The starting design is a 90-residue helical minibinder, modelled with its first and fourth helices resting against a carboxymuconolactone decarboxylase family protein from Pseudomonadota.

Target sequence: MSQSKQQYDEAEKFKAGLQVREAVLGKDKVKQALWDADAFNAPMQQFATEFCWGASWARPGLAHRTRSLLNIAMLAALNRPKELETHVRGALVNGCSIEEIQETLLQAAVYAGVPAGIEGFRTATPVIREHLINETAK

Starting design: SILAEIKAKLAPLVKGKSRAQLKKLLEKLGYLISYYEERREEKKKSKNAFYYGYDDYDAFFGDDDEADEDEDILMFAQLLYRYIEKLLAQ

Folding the sequences together gives this model.
Amino acid sequence: MSQSKQQYDEAEKFKAGLQVREAVLGKDKVKQALWDADAFNAPMQQFATEFCWGASWARPGLAHRTRSLLNIAMLAALNRPKELETHVRGALVNGCSIEEIQETLLQAAVYAGVPAGIEGFRTATPVIREHLINETAK
Amino acid sequence: SILAEIKAKLAPLVKGKSRAQLKKLLEKLGYLISYYEERREEKKKSKNAFYYGYDDYDAFFGDDDEADEDEDILMFAQLLYRYIEKLLAQ
Repeated sequence: MSQSKQQYDEAEKFKAGLQVREAVLGKDKVKQALWDADAFNAPMQQFATEFCWGASWARPGLAHRTRSLLNIAMLAALNRPKELETHVRGALVNGCSIEEIQETLLQAAVYAGVPAGIEGFRTATPVIREHLINETAK
Repeated sequence: SILAEIKAKLAPLVKGKSRAQLKKLLEKLGYLISYYEERREEKKKSKNAFYYGYDDYDAFFGDDDEADEDEDILMFAQLLYRYIEKLLAQ
């Protein structure tokens, strides 16, 4: 935070949201997003950190891994490939299996249409392949 | 799981090979990986130079078969490379 180009309100809600965001997406990804924000975009980073992460993801009613799979299905259905890629990466970090991501995209294909599912698989495939290569070395 | 199935398919490909043979295979895989990474980058440049036509949508979907084969070959080479790397580190 001290190295960000923008100042963020570090009240309790932002700090709680930041911890959750980092746990789901990874610390380096989050630091980069906050660093890259300019004066026009910084309020959106503040809002998303507090609202999405601090208010929604922090709630105990669904495990983080379950929320990741829900987002994958919704982002595939909405045709949001950049955000889908981010949340496929986050799902793997968050402990979701490749099989769970596969099933989630298949579910989206059934209820949002086969083309949405196909595009979801195309977006996810390079992320899944990178993960498999890394896991094979372990 | 998918990971377990992959490892089961990779293990026979290296069975019985000496450390020297595995090192030579890594060198060959390194060249193969570089070749297909360069093909991927060349295809990106070709797409970036593409002028839009009104009916290219259907041709684009039909023309991905060769690109999918390239990516499958690249993935397989990378998986085998990392598997052999792990074996040689033991």

From helix 1, binder residues I2, L3, I6 and K7 meet target I98, E99, L132, E135 and T136. Helix 4 follows the target's last helix, with binder E71 and D72 at R129, M75, Q78 and L79 around L132 and I133, and R82, Y83 and K86 toward the chain's end at K138. Here, positions up to 90 belong to the binder and higher ones to the target.

All structures and binding effects are computed from a structure predictor's assessment of the interface, not measured. Each mutant is made from the running best, initially the starting design.

## Mutant 1

Q: Binder L3 lies against target L132 and E135, L10 grazes T136, and D72 forms a salt bridge with R129. What do L3E, L10M and D72F do together?

A: Computed binding goes down, and the starting design stays. The model cannot place this mutant reliably. Plausibly, a glutamate near target E135 is repelled, while phenylalanine cannot replace the charge pairing with R129.

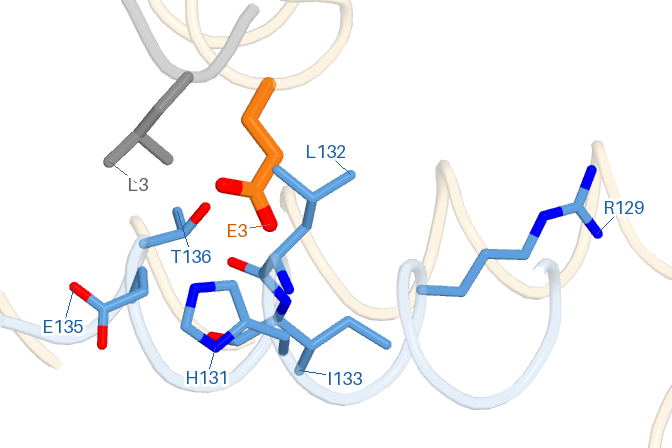
L3E laid onto the earlier pose near target L132 and E135, with the old side chain gray, the new one orange and target residues blue. Only one of the repeated predictions is pictured each time, with dashes for its possible hydrogen bonds; the text follows the consensus of the predictions, so the two can differ.

## Mutant 2

Q: L3F enlarges the leucine touching target L132 and E135, and L79V shortens the one touching L132 and I133. How does the pair fare?

A: The calculation disfavors it, so neither change is kept. No dependable pose emerges. Valine may fall short of the target's hydrophobic patch, though either change could be responsible.

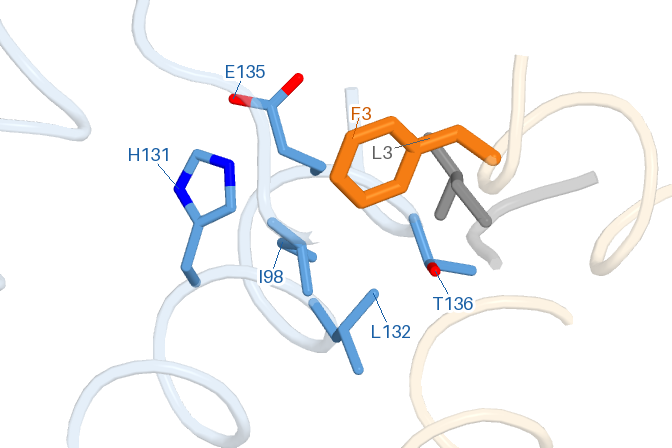
L3F beside target L132, E135 and T136.

## Mutant 3

Q: Binder I2 contacts target I98, E99 and L132, F61 has no lasting contact, and R82 rests on I133 and A137. What follows from I2V, F61D and R82W?

A: By the model, this mutant is less likely to bind, and it is dropped. Its placement is uncertain. Valine might leave a gap, or the rigid tryptophan might fit poorly where flexible arginine lay.

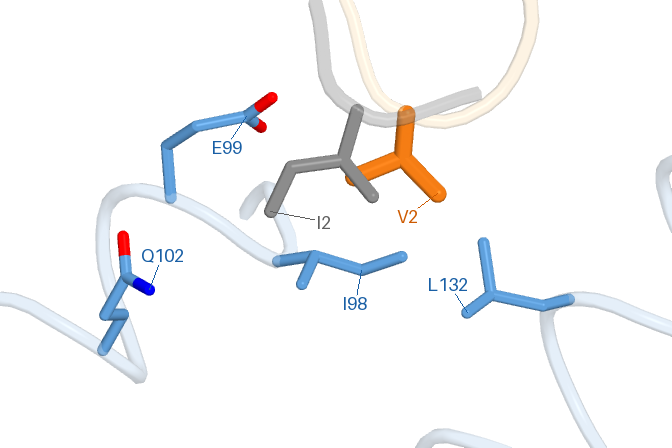
I2V laid onto the earlier pose, near target I98, E99 and L132.

## Mutant 4

Q: L3H replaces the leucine against target L132 and E135, while F61W alters a residue with no regular target partner. Which way does the prediction move?

A: The pair is expected to hurt and is set aside. The model settles on no clear arrangement. Histidine is more polar than leucine and may cover target L132 less well.

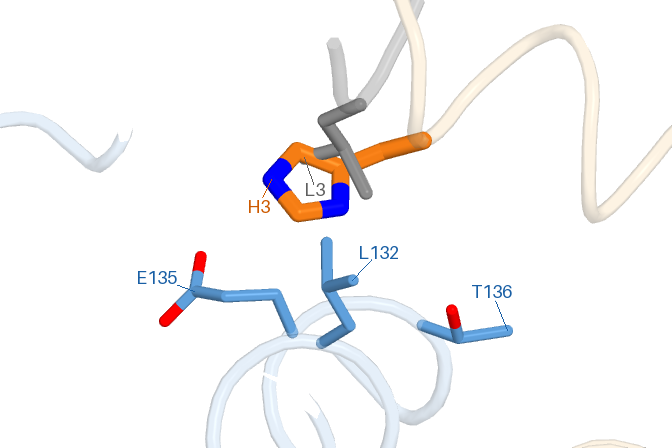
L3H with target L132, E135 and T136.

## Mutant 5

Q: L3I reshapes the same leucine beside target L132 and E135, and E71K reverses the charge of a residue joined to R129 by a backbone hydrogen bond. What is the result?

A: Computed binding falls, leaving the running best unchanged. There is no trustworthy pose, but lysine could repel target R129, and isoleucine's branch near the backbone could spoil the fit.

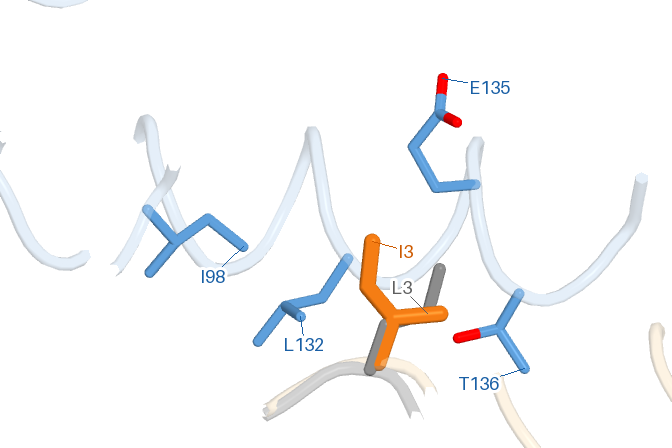
L3I among target I98, L132, E135 and T136.

## Mutant 6

Q: F61Y alters a residue without stable target contact, and D72N neutralizes the salt-bridge partner of target R129. What happens?

A: Computed binding is about the same, and the starting design is retained. Binder N72 hydrogen-bonds to target R129, and binder F60 gains a backbone hydrogen bond with target R122. A neutral polar partner seems adequate for R129.

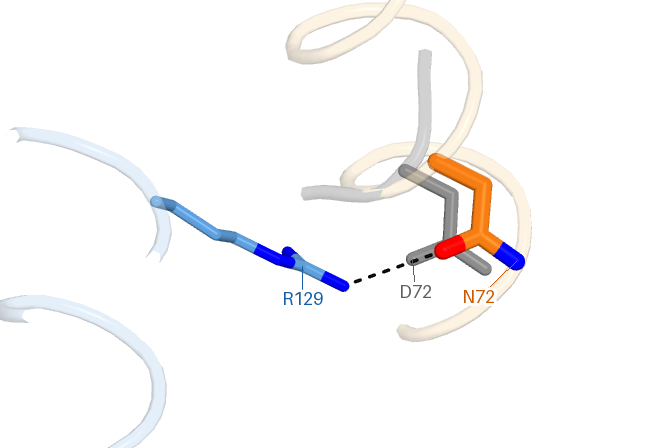
D72N next to target R129.

## Mutant 7

Q: Binder L3 touches target L132 and E135, E41 has no consistent contact, and M75 lies on R129 and L132. How do L3F, E41A and M75F perform?

A: Computed binding goes up sharply, making this the running best. F3 sits against target E135 and T136, while F75 spans R129, L132 and now I133. Binder R82 picks up T136, as I2 loses L132 and K7 loses T136.

The broad ring at 75 probably suits the two hydrophobic target side chains and the arginine's carbon stem, although no single change can be credited. L3F also appeared in the disfavored mutant 2, so the accompanying changes matter.

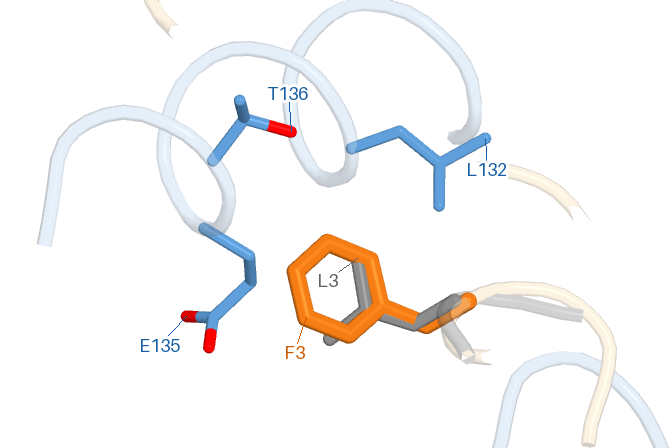
L3F alongside target L132, E135 and T136.

## Mutant 8

Q: I2A trims the residue on target I98 and E99, F60A trims one without steady contact, and F75I replaces the ring over R129, L132 and I133. What does the model say?

A: The mutant is far less likely to bind, by the model, and is discarded. It cannot be positioned with confidence. The smaller side chains at 2 and 75 likely bury less of the target.

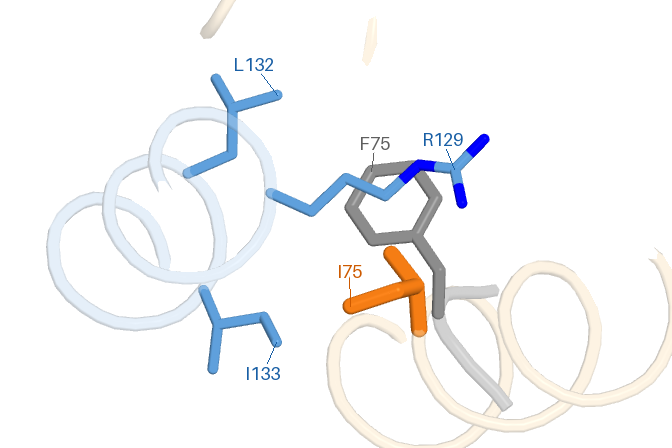
F75I near target R129, L132 and I133.

## Mutant 9

Q: Binder I6 touches target L132, and R82 lies on T136 and A137. What comes of shortening both with I6V and R82A?

A: The calculation favors the pair, which joins the running best. V6 and A82 keep the same partners, so the contacts do not explain the gain. Alanine's preference for helices may contribute.

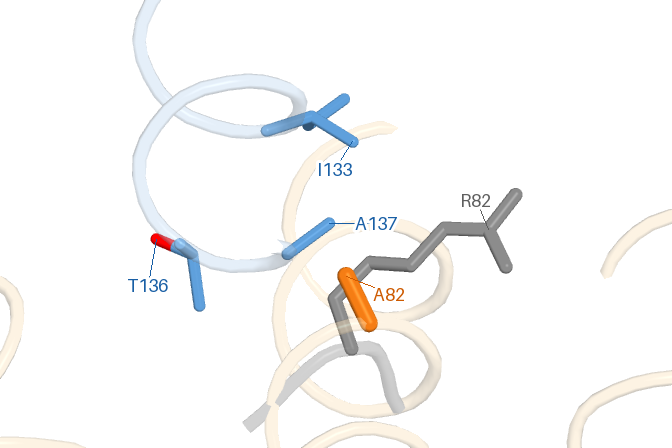
R82A with target I133, T136 and A137.

## Mutant 10

Q: Binder V6 meets target L132, and L79 now meets L132, I133 and T136. What is the effect of V6H with L79V?

A: Computed binding drops steeply, and both changes are rejected. No reliable pose is found. A polar ring and a shortened side chain may both suit target L132 poorly. Both mutants carrying L79V are disfavored, though neither isolates it.

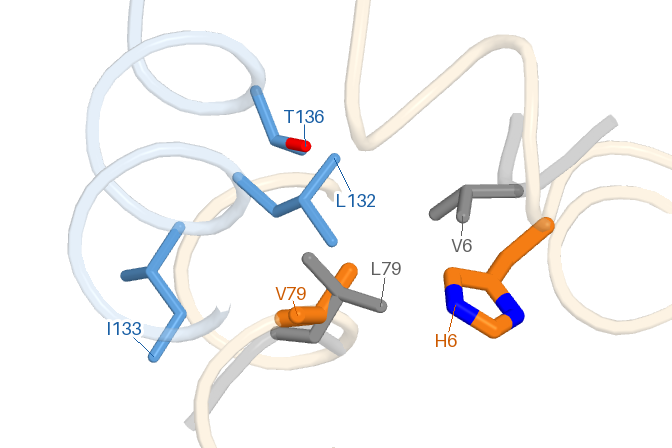
L79V and V6H laid onto the earlier pose, by target L132, I133 and T136.

## Mutant 11

Q: Binder K7 currently has no stable contact, and D72 pairs with the charge of target R129. How do K7Q and D72N fare?

A: They are expected to help, and both carry forward. Q7 hydrogen-bonds to target T136, and N72 to R129. Since the earlier mutant with D72N was about neutral, glutamine's new bond is the likelier cause, although the surrounding sequence differs.

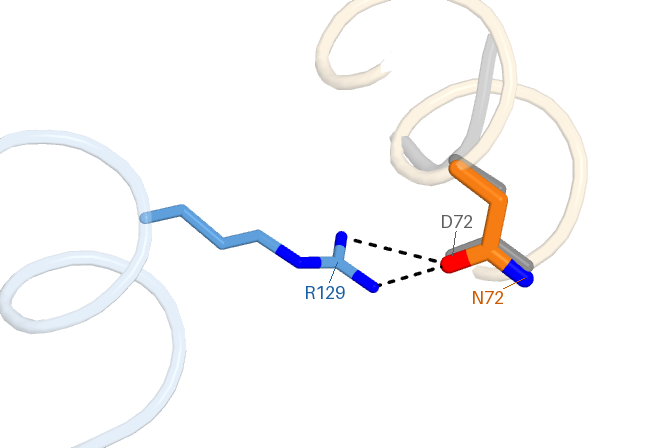
D72N beside target R129.

## Mutant 12

Q: Binder I2 rests on target I98 and E99, F3 on L132, E135 and T136, and Y83 on T136. What about I2Q, F3H and Y83S?

A: The calculation strongly disfavors them, so the running best stands. The model finds no convincing placement. Each change puts a more polar side chain at a packing position, probably eroding hydrophobic contact.

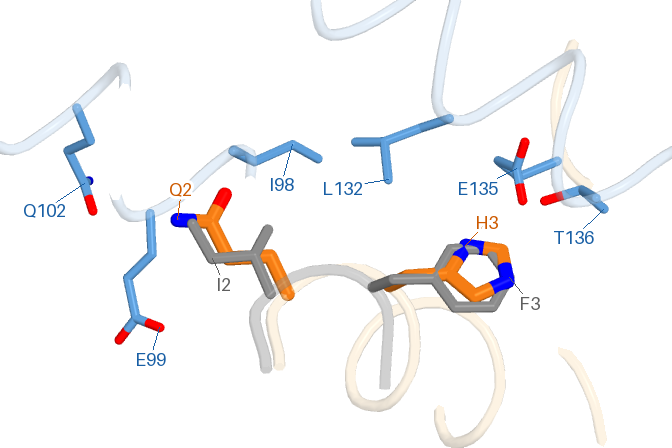
F3H and I2Q near target I98, E99, L132, E135 and T136.

## Mutant 13

Q: F3K replaces the ring on target L132, E135 and T136, K9Q alters a residue without lasting contact, and L79I reshapes the one on L132 and I133. Where does computed binding go?

A: It goes down, and the mutant is not kept. K3 forms a salt bridge with target E135 but gives up L132 and T136, while I79 adds T136. Binder V6 loses L132, and Q7 loses its hydrogen bond. The new charge pair apparently cannot repay these losses.

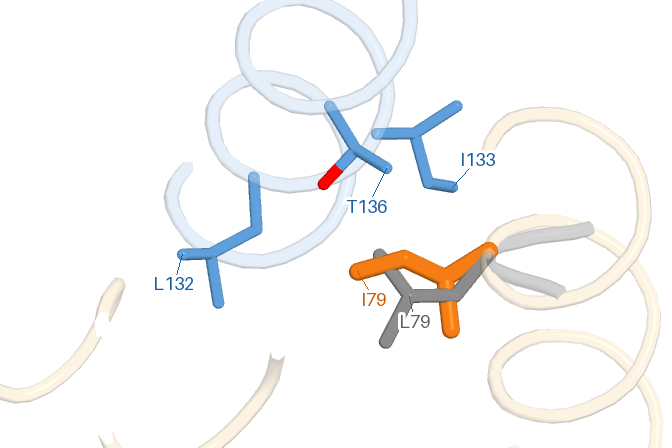
L79I with target L132, I133 and T136.

## Mutant 14

Q: Binder F3 covers target L132, E135 and T136, F75 covers R129, L132 and I133, and Y83 touches T136. What do F3V, F75I and Y83T bring?

A: They are expected to hurt greatly and are left behind. The pose is unresolved, but smaller branched side chains presumably lack the reach of the rings.

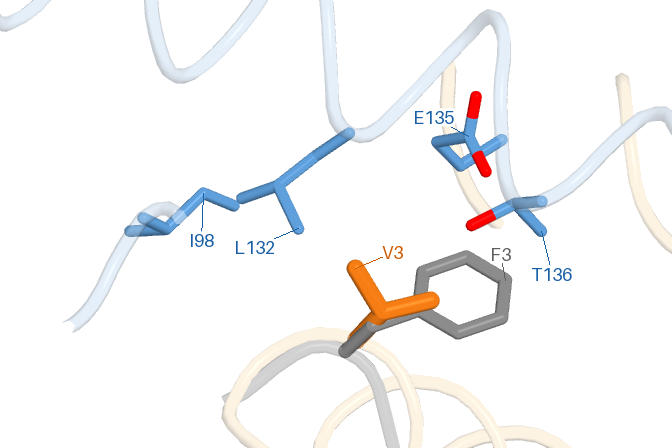
F3V near target I98, L132, E135 and T136.

## Mutant 15

Q: Binder I2 contacts target I98 and E99, Q7 hydrogen-bonds to T136, and E71 has a backbone hydrogen bond with R129. How are I2L, Q7Y and E71M judged?

A: Computed binding falls a long way, and the running best holds. L2 keeps target I98 and the backbone bond with E99, Y7 touches and hydrogen-bonds to T136, and M71 only brushes R129. Binder F3 gains I98 but loses T136, while V6 and L79 both leave L132. The binder may have shifted off that central leucine.

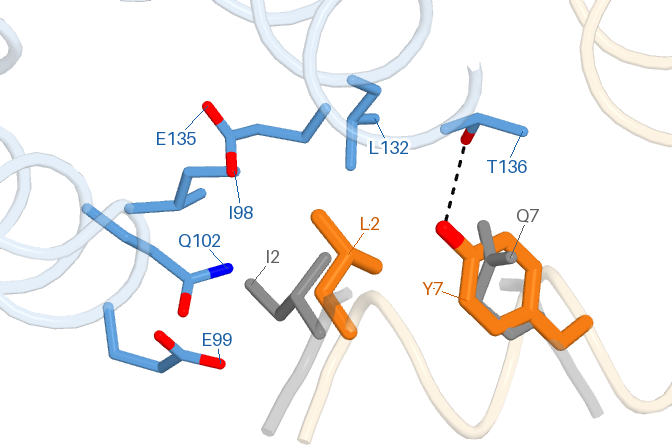
I2L and Q7Y among target I98, E99, L132 and T136.

## Mutant 16

Q: E71T alters the residue with a backbone bond to target R129, and F75R replaces the ring across R129, L132 and I133. What is predicted?

A: By the model, the mutant is much less likely to bind, so it is dropped. No firm pose results. Arginine would bring positive charge next to target R129 and onto a hydrophobic surface, both probably costly.

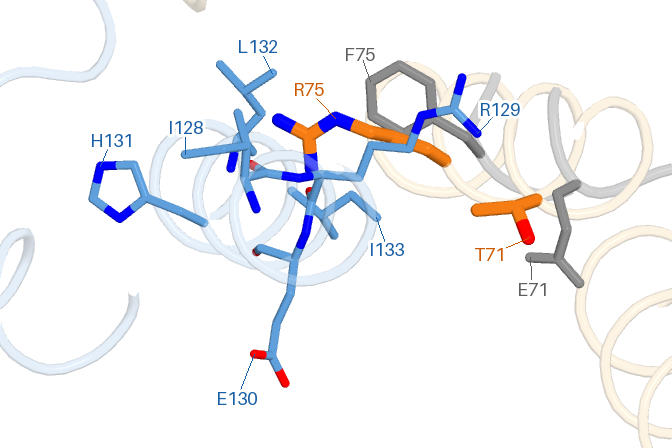
F75R and E71T laid onto the earlier pose, near target R129, L132 and I133.

## Mutant 17

Q: Binder F75 lies over target R129, L132 and I133, and Y83 against T136. What happens with F75E and Y83E?

A: The pair is heavily disfavored by the calculation and is not adopted. Its placement is unclear. Glutamate could in principle pair with target R129, but this site seems to need nonpolar coverage more.

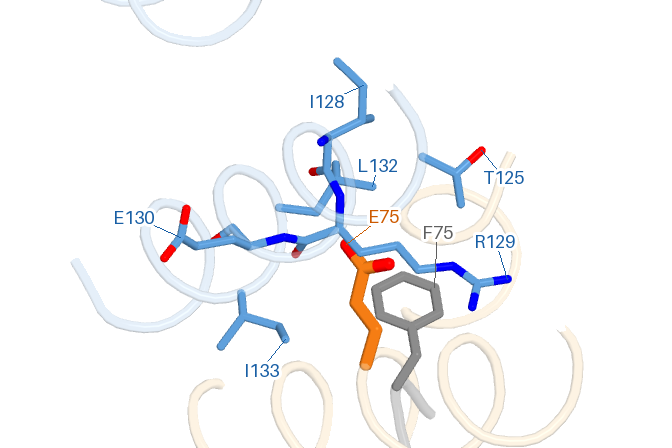
F75E laid onto the earlier pose, beside target R129, L132 and I133.

## The resulting design

The overall best is mutant 11, which by the model is far more likely to bind than the start and has a confidently predicted interface. It carries L3F, I6V, K7Q, E41A, D72N, M75F and R82A.

Final sequence: SIFAEVQAKLAPLVKGKSRAQLKKLLEKLGYLISYYEERRAEKKKSKNAFYYGYDDYDAFFGDDDEADEDENILFFAQLLYAYIEKLLAQ

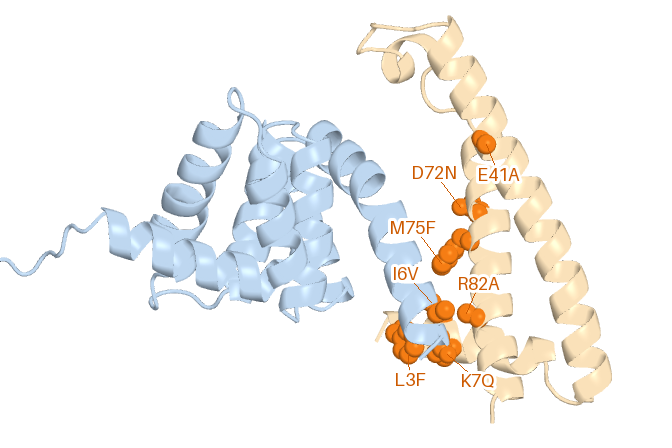
The whole final complex, with the target pale blue, the binder pale orange and side chains that differ from the start as orange spheres.

Because the changes came in groups, preferences at single positions are inferences. The predictions favor a hydrophobic cover over target L132 and I133, made from phenylalanines at binder positions 3 and 75, leucine at 79 and a compact nonpolar residue such as valine at 6. Binder I2 extends that cover to target I98 and E99, and Y83 to T136, while alanine suffices at 82.

Around the edge, the predictions favor hydrogen-bonding partners: glutamine at 7 for target T136, and glutamate at 71 with asparagine or aspartate at 72 for R129. They disfavor designs that put charge at 3 or 75, place histidine at 3 or 6, or shrink the side chains at 2, 3, 75, 79 or 83. Keeping target L132 covered appears to matter more to computed binding than adding a salt bridge beside it.